Side-chain changes in a minibinder against a DUF4136 domain-containing protein

The target is a DUF4136 domain-containing protein from a Gammaproteobacteria bacterium: MKLKTILLSGILLFIQYSNAYEPMTEERRLKYIMAVLPDFVSSANYCALIQYTSVEIAPHEIDYEEKQIYHAKVLETFRGPKYKNITFTTSTEVGDGTGINTTPVVITLCHNKEGLWGLGIGSEYPAIKEVIDATKKIVEKTKDQKNFEYCK

The starting design is an 89-residue minibinder: MFKKKNFIPGYTELNGRLVRNFMSKYISIRVFRDEDGNLVIRLRVRKGDKHGYLEEILPPSETLDDDEVLKLMEEKLKKEKPDLYKALQ

Folding the sequences together gives this model.
Amino acid sequence: MKLKTILLSGILLFIQYSNAYEPMTEERRLKYIMAVLPDFVSSANYCALIQYTSVEIAPHEIDYEEKQIYHAKVLETFRGPKYKNITFTTSTEVGDGTGINTTPVVITLCHNKEGLWGLGIGSEYPAIKEVIDATKKIVEKTKDQKNFEYCK
Amino acid sequence: MFKKKNFIPGYTELNGRLVRNFMSKYISIRVFRDEDGNLVIRLRVRKGDKHGYLEEILPPSETLDDDEVLKLMEEKLKKEKPDLYKALQ
Repeated sequence: MKLKTILLSGILLFIQYSNAYEPMTEERRLKYIMAVLPDFVSSANYCALIQYTSVEIAPHEIDYEEKQIYHAKVLETFRGPKYKNITFTTSTEVGDGTGINTTPVVITLCHNKEGLWGLGIGSEYPAIKEVIDATKKIVEKTKDQKNFEYCK
Repeated sequence: MFKKKNFIPGYTELNGRLVRNFMSKYISIRVFRDEDGNLVIRLRVRKGDKHGYLEEILPPSETLDDDEVLKLMEEKLKKEKPDLYKALQ
């Protein structure tokens, strides 16, 4: 019984990355990330390397949407205020789950006097060297940018 | 309004799936393959107190580029939820 349970867990992992899903290799993931990273980094006025600490589900008014409140430690700020810790909200679909990345991510967020808010799924990327290096180059290239289209 | 330039594109991994996203102030579109390989396109719209949710499921052989996805979902929104579509104008 336990041996079959372990095998089923392993099968579920393969199903998550199977032919029914687009196959995900590290090289392919990086290619997709690098293709969208310039638009991602330039879209919003806060960009940082963070480590999530928790997530909460907030009350929501719409049956198919879920409001999530994220808490994170800031490891490095690329653009925006140098907070030590941040709290931000996002709106996503019911059923997306409450899993958070256990390793650091590069994230973009909008910020104003009222707080930080996220764009939703697709606003964060793994904090591997290639992503971090490219993010810093894009931030430097856009250091004089005043208008952040998504945040307005 | 369902033009590629009006959206921030993205990719993410959600529950082991690669999800292609198109995000704007009022509109969220996500595209992925389900367990059977079907192309699933979900649209959420929220503007003030008006909101909507639509889904298109296409067979595994179907491949659409970004512009085709956006056109398809604009046409579907206009047809199935015309009051919501008008509110986005």

The site has a hydrophobic part and an acidic part. On the binder's first two strands, I8 lies against target S43 and Y150, Y11 against target Y32, and T12, L14 and N21 around target I121. On strands 3 and 4, binder R30, R42, R44 and R46 form salt bridges to the acidic patch of target E65, E93 and D96. Strand 5 meets target I62 and Y64. All structures and binding effects described here are computed, not measured. Each variant modifies the current lead, initially the starting design.

1. L18->I, K25->F and E35->F together are predicted to weaken binding. In the current lead, L18 on strand 2 rests against target M24, loop residue K25 grazes target Y150 and K152, and loop residue E35 has no stable partner. The variant cannot be placed reliably on the target, so contacts do not reveal which change is responsible. None is kept.

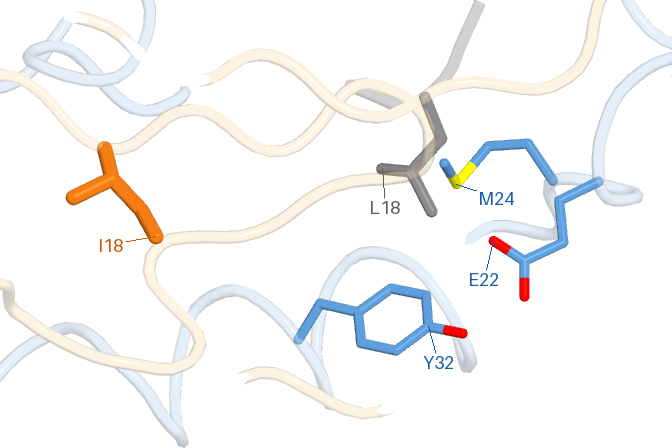
L18->I near target E22, M24 and Y32, overlaid on the earlier pose, with the old side chain gray, the new one orange and target residues blue. Dashes in these pictures mark polar contacts in a single prediction; only those that persist from model to model count as bonds in the text.

2. With R17->K, L18->P and P60->E, predicted binding is about the same. Binder positions 17 (strand 2) and 60 (a loop) make no lasting contact before or after. Proline at 18 gives up the packing against target M24 and the binder shifts, which suggests that this contact is dispensable. The starting design remains the current lead.

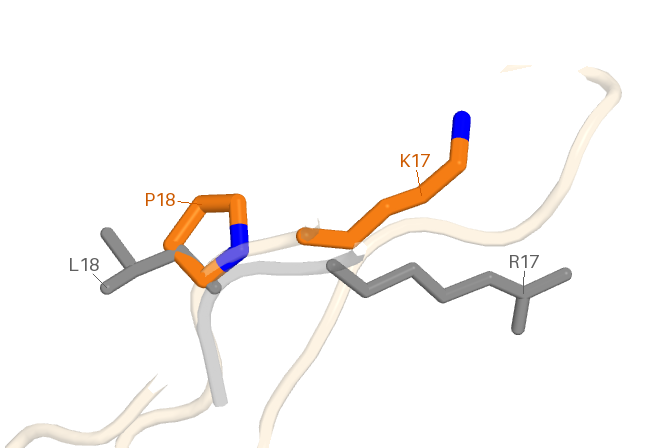
L18->P and R17->K, with the old binder overlaid on the new pose and no target residue near enough to draw.

3. The combination R30->I, E35->T and Y53->N is predicted to weaken binding greatly and is dropped. Binder R30 on strand 3 had paired with target E93 and D96, and Y53 on strand 5 had leaned on target Y64. Isoleucine cannot form salt bridges, and asparagine offers less surface than an aromatic ring. Either loss could matter, but the variant has no dependable pose to inspect.

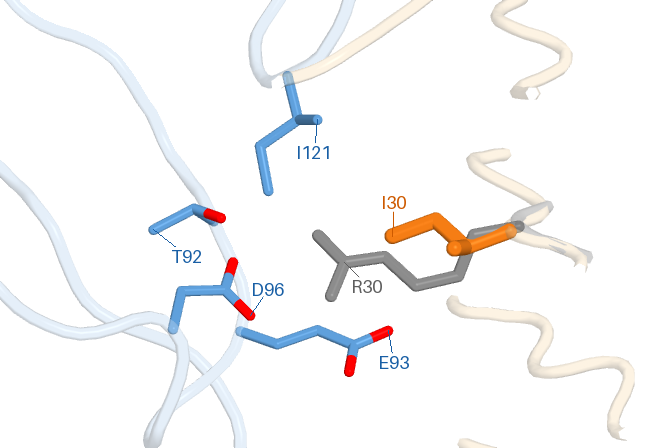
R30->I overlaid on the earlier pose, with target T92, E93, D96 and I121.

4. L14->F, R30->E and R33->Y are predicted to weaken binding and are also discarded. Binder L14 on strand 1 had contacted target D96 and I121, while R33 on strand 3 only brushed target A20 and Y21. Glutamate at 30 would face acidic target E93 and D96, making repulsion plausible, although the change is not isolated and the new placement is uncertain.

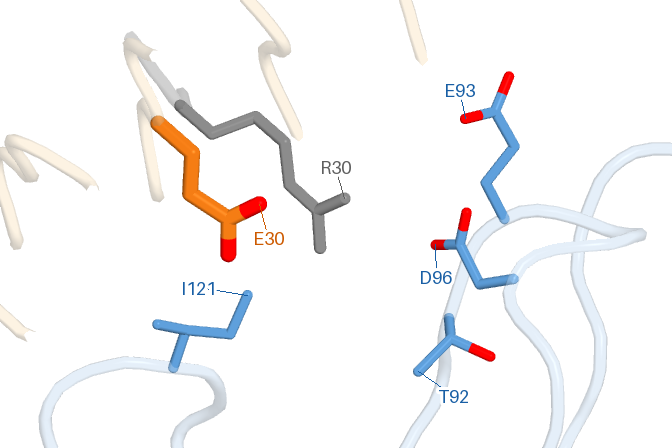
R30->E with target T92, E93, D96 and I121.

5. N21->V is predicted to strengthen binding. Both side chains sit on strand 2 against target I121, but valine is nonpolar and favors strands, so it probably suits this setting better. New packing also appears between binder P9 and target D39, binder M23 and target L119, and binder R30 and target I121. This variant becomes the current lead.

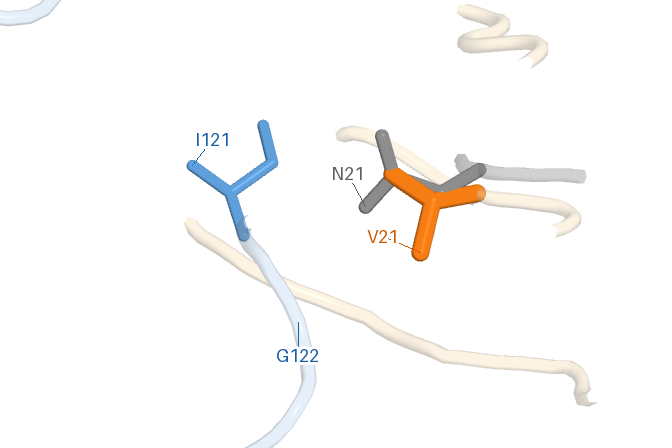
N21->V beside target I121 and G122.

6. M23->I leaves predicted binding essentially unchanged and is not adopted. On strand 2, methionine lies against target L119 and G120, whereas the shorter, branched isoleucine only skims target L119, I121 and Y150. Packing of binder P9 on target D39 and binder H51 on target Y64 also lapses, without evident cost.

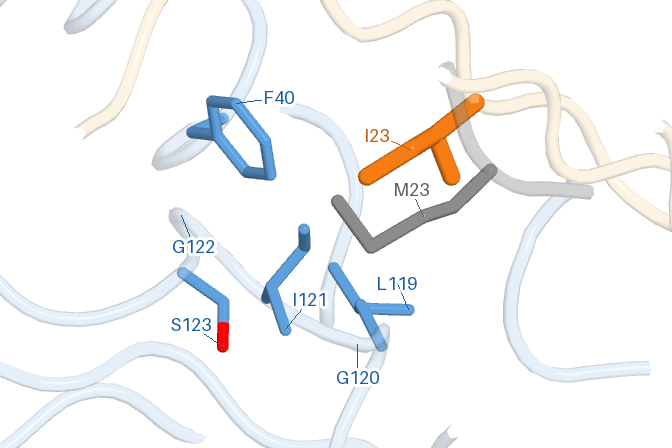
M23->I with target F40, L119, G120 and I121.

7. R17->F is predicted to have little effect on binding. In the current lead, this strand 2 arginine touches target Y21, and the phenylalanine ring extends the contact to target E22 and P23. Binder Y11 gains target M24, while binder H51 loses its packing on target Y64. The broader contact brings no net benefit, and R17 stays.

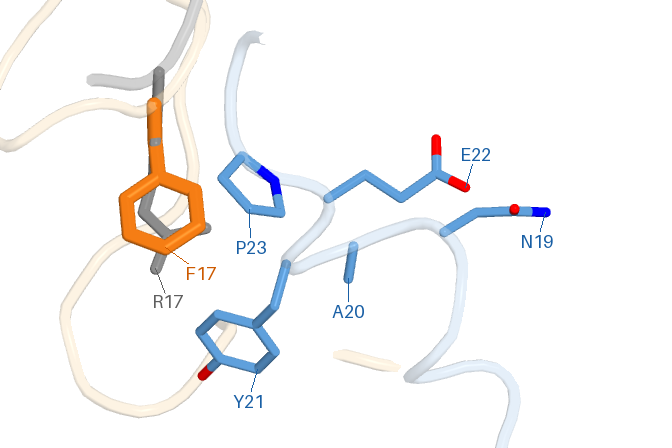
R17->F near target Y21, E22 and P23.

8. Together, G10->Y, T12->V and L14->I on strand 1 are predicted to strengthen binding. Glycine had scarcely reached the target, whereas tyrosine settles against target V36 and F40 and hydrogen-bonds to the backbone of target I121. Binder V12 touches target I121 more lightly than threonine did, and I14 firms up a contact with target D96 and I121 that had faded. Binder N15 gains a hydrogen bond to target G95, while binder I8, P9 and L18 lose some packing. Filling the hydrophobic space beside position 10 is a likely benefit, though no change is tested alone. All three enter the current lead.

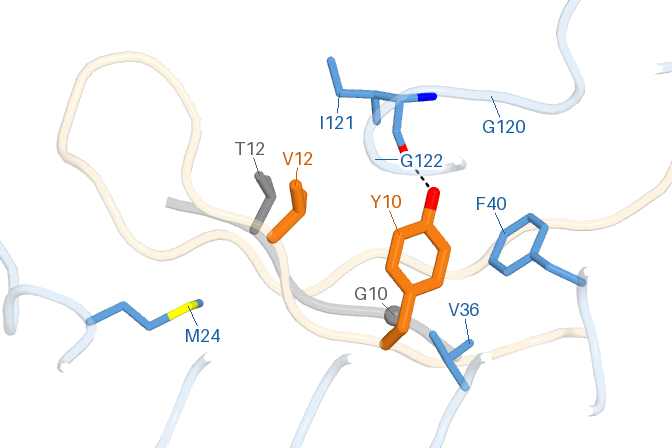
G10->Y and T12->V with target V36, F40, I121 and G122, the old binder overlaid on the new pose.

9. For G52->A, predicted binding holds level. The strand 5 glycine makes a backbone hydrogen bond to target Y64, which alanine merely grazes. Binder M23 meanwhile gains packing on target F40 and L119, possibly offsetting the loss. The current lead keeps glycine.

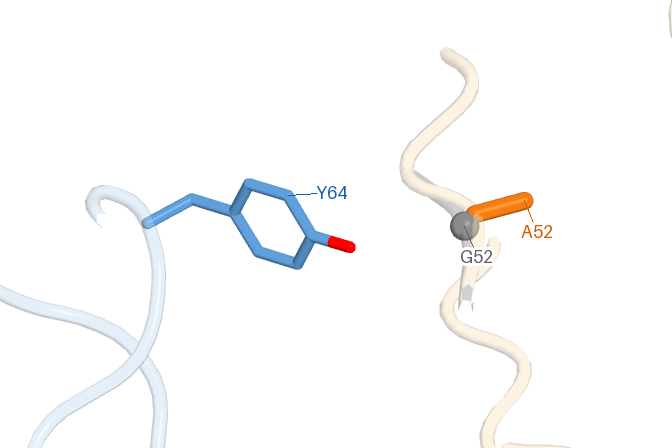
G52->A beside target Y64.

10. V12->F is predicted to weaken binding sharply. The ring presses on target I121 and G122, which valine only brushed, and the binder moves. Although binder M23 gains target F40, binder I8 and Y10 both lose it, and binder K25 loses its packing on target K152. Phenylalanine appears too bulky for this strand 1 position, so valine stays.

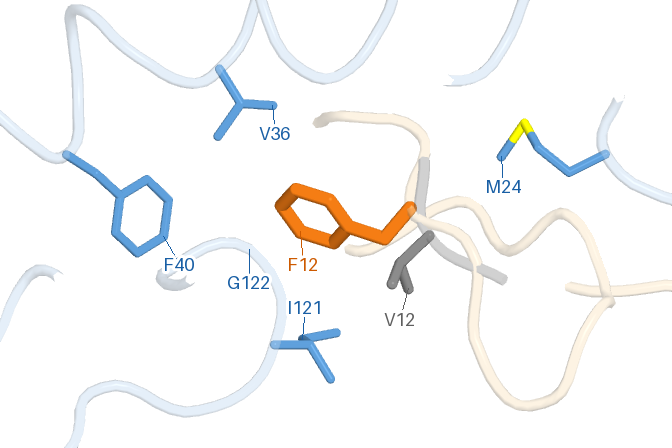
V12->F with target V36, F40, I121 and G122.

11. N15->R makes no appreciable difference to predicted binding and is not retained. Either loop residue hydrogen-bonds to the backbone of target G95, and the added positive charge yields no salt bridge with nearby target D96.

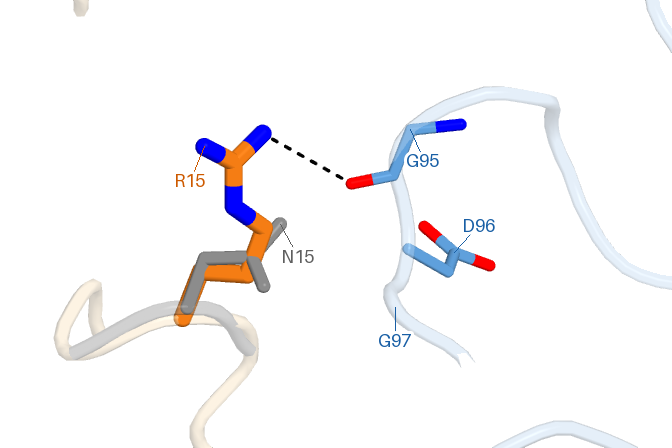
N15->R near target G95, D96 and G97.

12. A variant carrying F7->K, M23->L, Y53->R and I57->T is predicted to bind about as well as the current lead. Loop residue K7 gains target Y150, while L23 loses methionine's backbone hydrogen bond to that residue. On strand 5, R53 preserves the packing on target Y64, and position 57 stays out of contact. Binder L18 gains target M24 and Y32, but binder I8 and K25 lose packing. These effects may cancel, and nothing is carried forward.

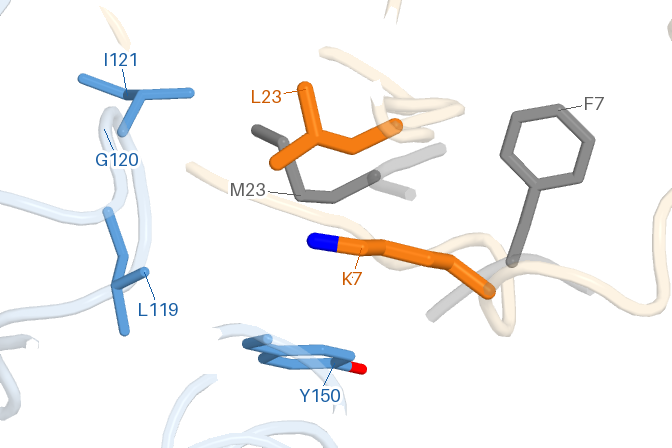
M23->L and F7->K with target L119, G120, I121 and Y150.

13. R33->K is predicted to be neutral for binding. Lysine keeps the charge on strand 3 but drops a faint contact with target A20. Added packing by binder L18 and M23 produces no clear gain, so the current lead stands.

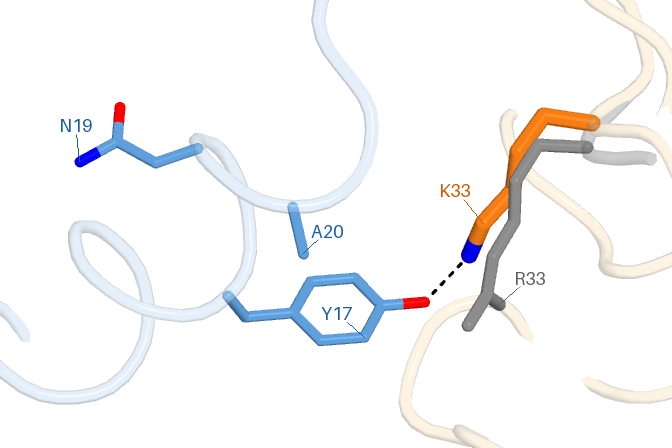
R33->K near target Y17, N19 and A20.

14. I14->M, D34->L, E35->K and R42->E are predicted to weaken binding severely and are set aside. Binder I14 had rested on target D96 and I121, and R42 on strand 4 had paired with target E93. Binder D34 and E35 had no stable contacts. Charge reversal at 42 is a plausible cause, but the changes come together and yield no trustworthy pose.

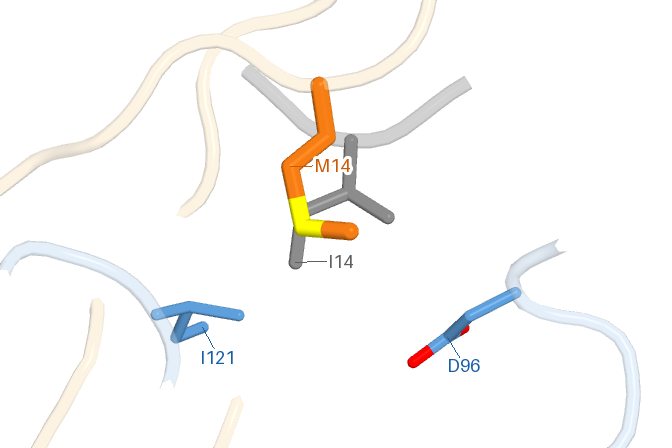
I14->M beside target D96 and I121.

15. P9->M, M23->I, Y26->N and L43->I are jointly predicted to strengthen binding, and all are kept. Binder position 23 trades a backbone hydrogen bond to target Y150 for hydrophobic packing on target F40 and L119, while binder I8 gains a backbone hydrogen bond to target Y150. Position 9 on strand 1 still only skims target V36, and positions 26 (a loop) and 43 (strand 4) make no steady contact. Since M23->I alone was neutral in variant 6, any benefit from it may depend on its companions or on the remodelled strand 1.

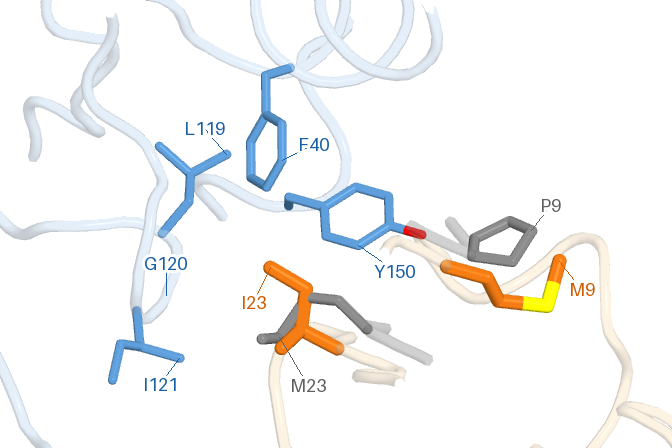
M23->I and P9->M with target F40, L119, I121 and Y150.

The best design is variant 15, which carries P9->M, G10->Y, T12->V, L14->I, N21->V, M23->I, Y26->N and L43->I and is predicted to bind far more strongly than the start: MFKKKNFIMYYVEINGRLVRVFISKNISIRVFRDEDGNLVIRIRVRKGDKHGYLEEILPPSETLDDDEVLKLMEEKLKKEKPDLYKALQ

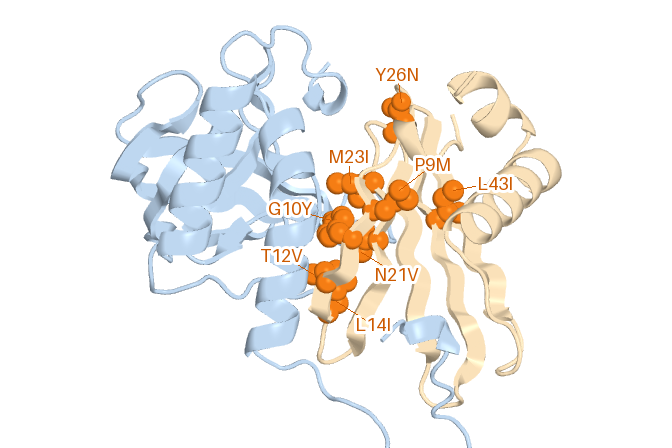
The final complex, with the target pale blue, the binder pale orange and side chains that differ from the start as orange spheres.

Against this target, the predictions favor closely fitted hydrophobic side chains over target V36, F40, L119 and I121. Binder V21 has the most direct support, while Y10, I14 and I23 belong to favorable combinations, and the unchanged I8 lies against target F40 and Y150. The predictions also favor keeping arginines at binder 30 and 42, opposite the target's acidic E93 and D96 region. Binder R44 and R46 pair with target E65 but were never varied. Binder positions 51 to 53 cover target I62 and Y64, with either tyrosine or arginine able to pack at 53. The changes to avoid are a bulky ring at binder 12, where a small residue such as valine fits, and, judging from combined changes only, loss or reversal of the positive charges facing the acidic patch.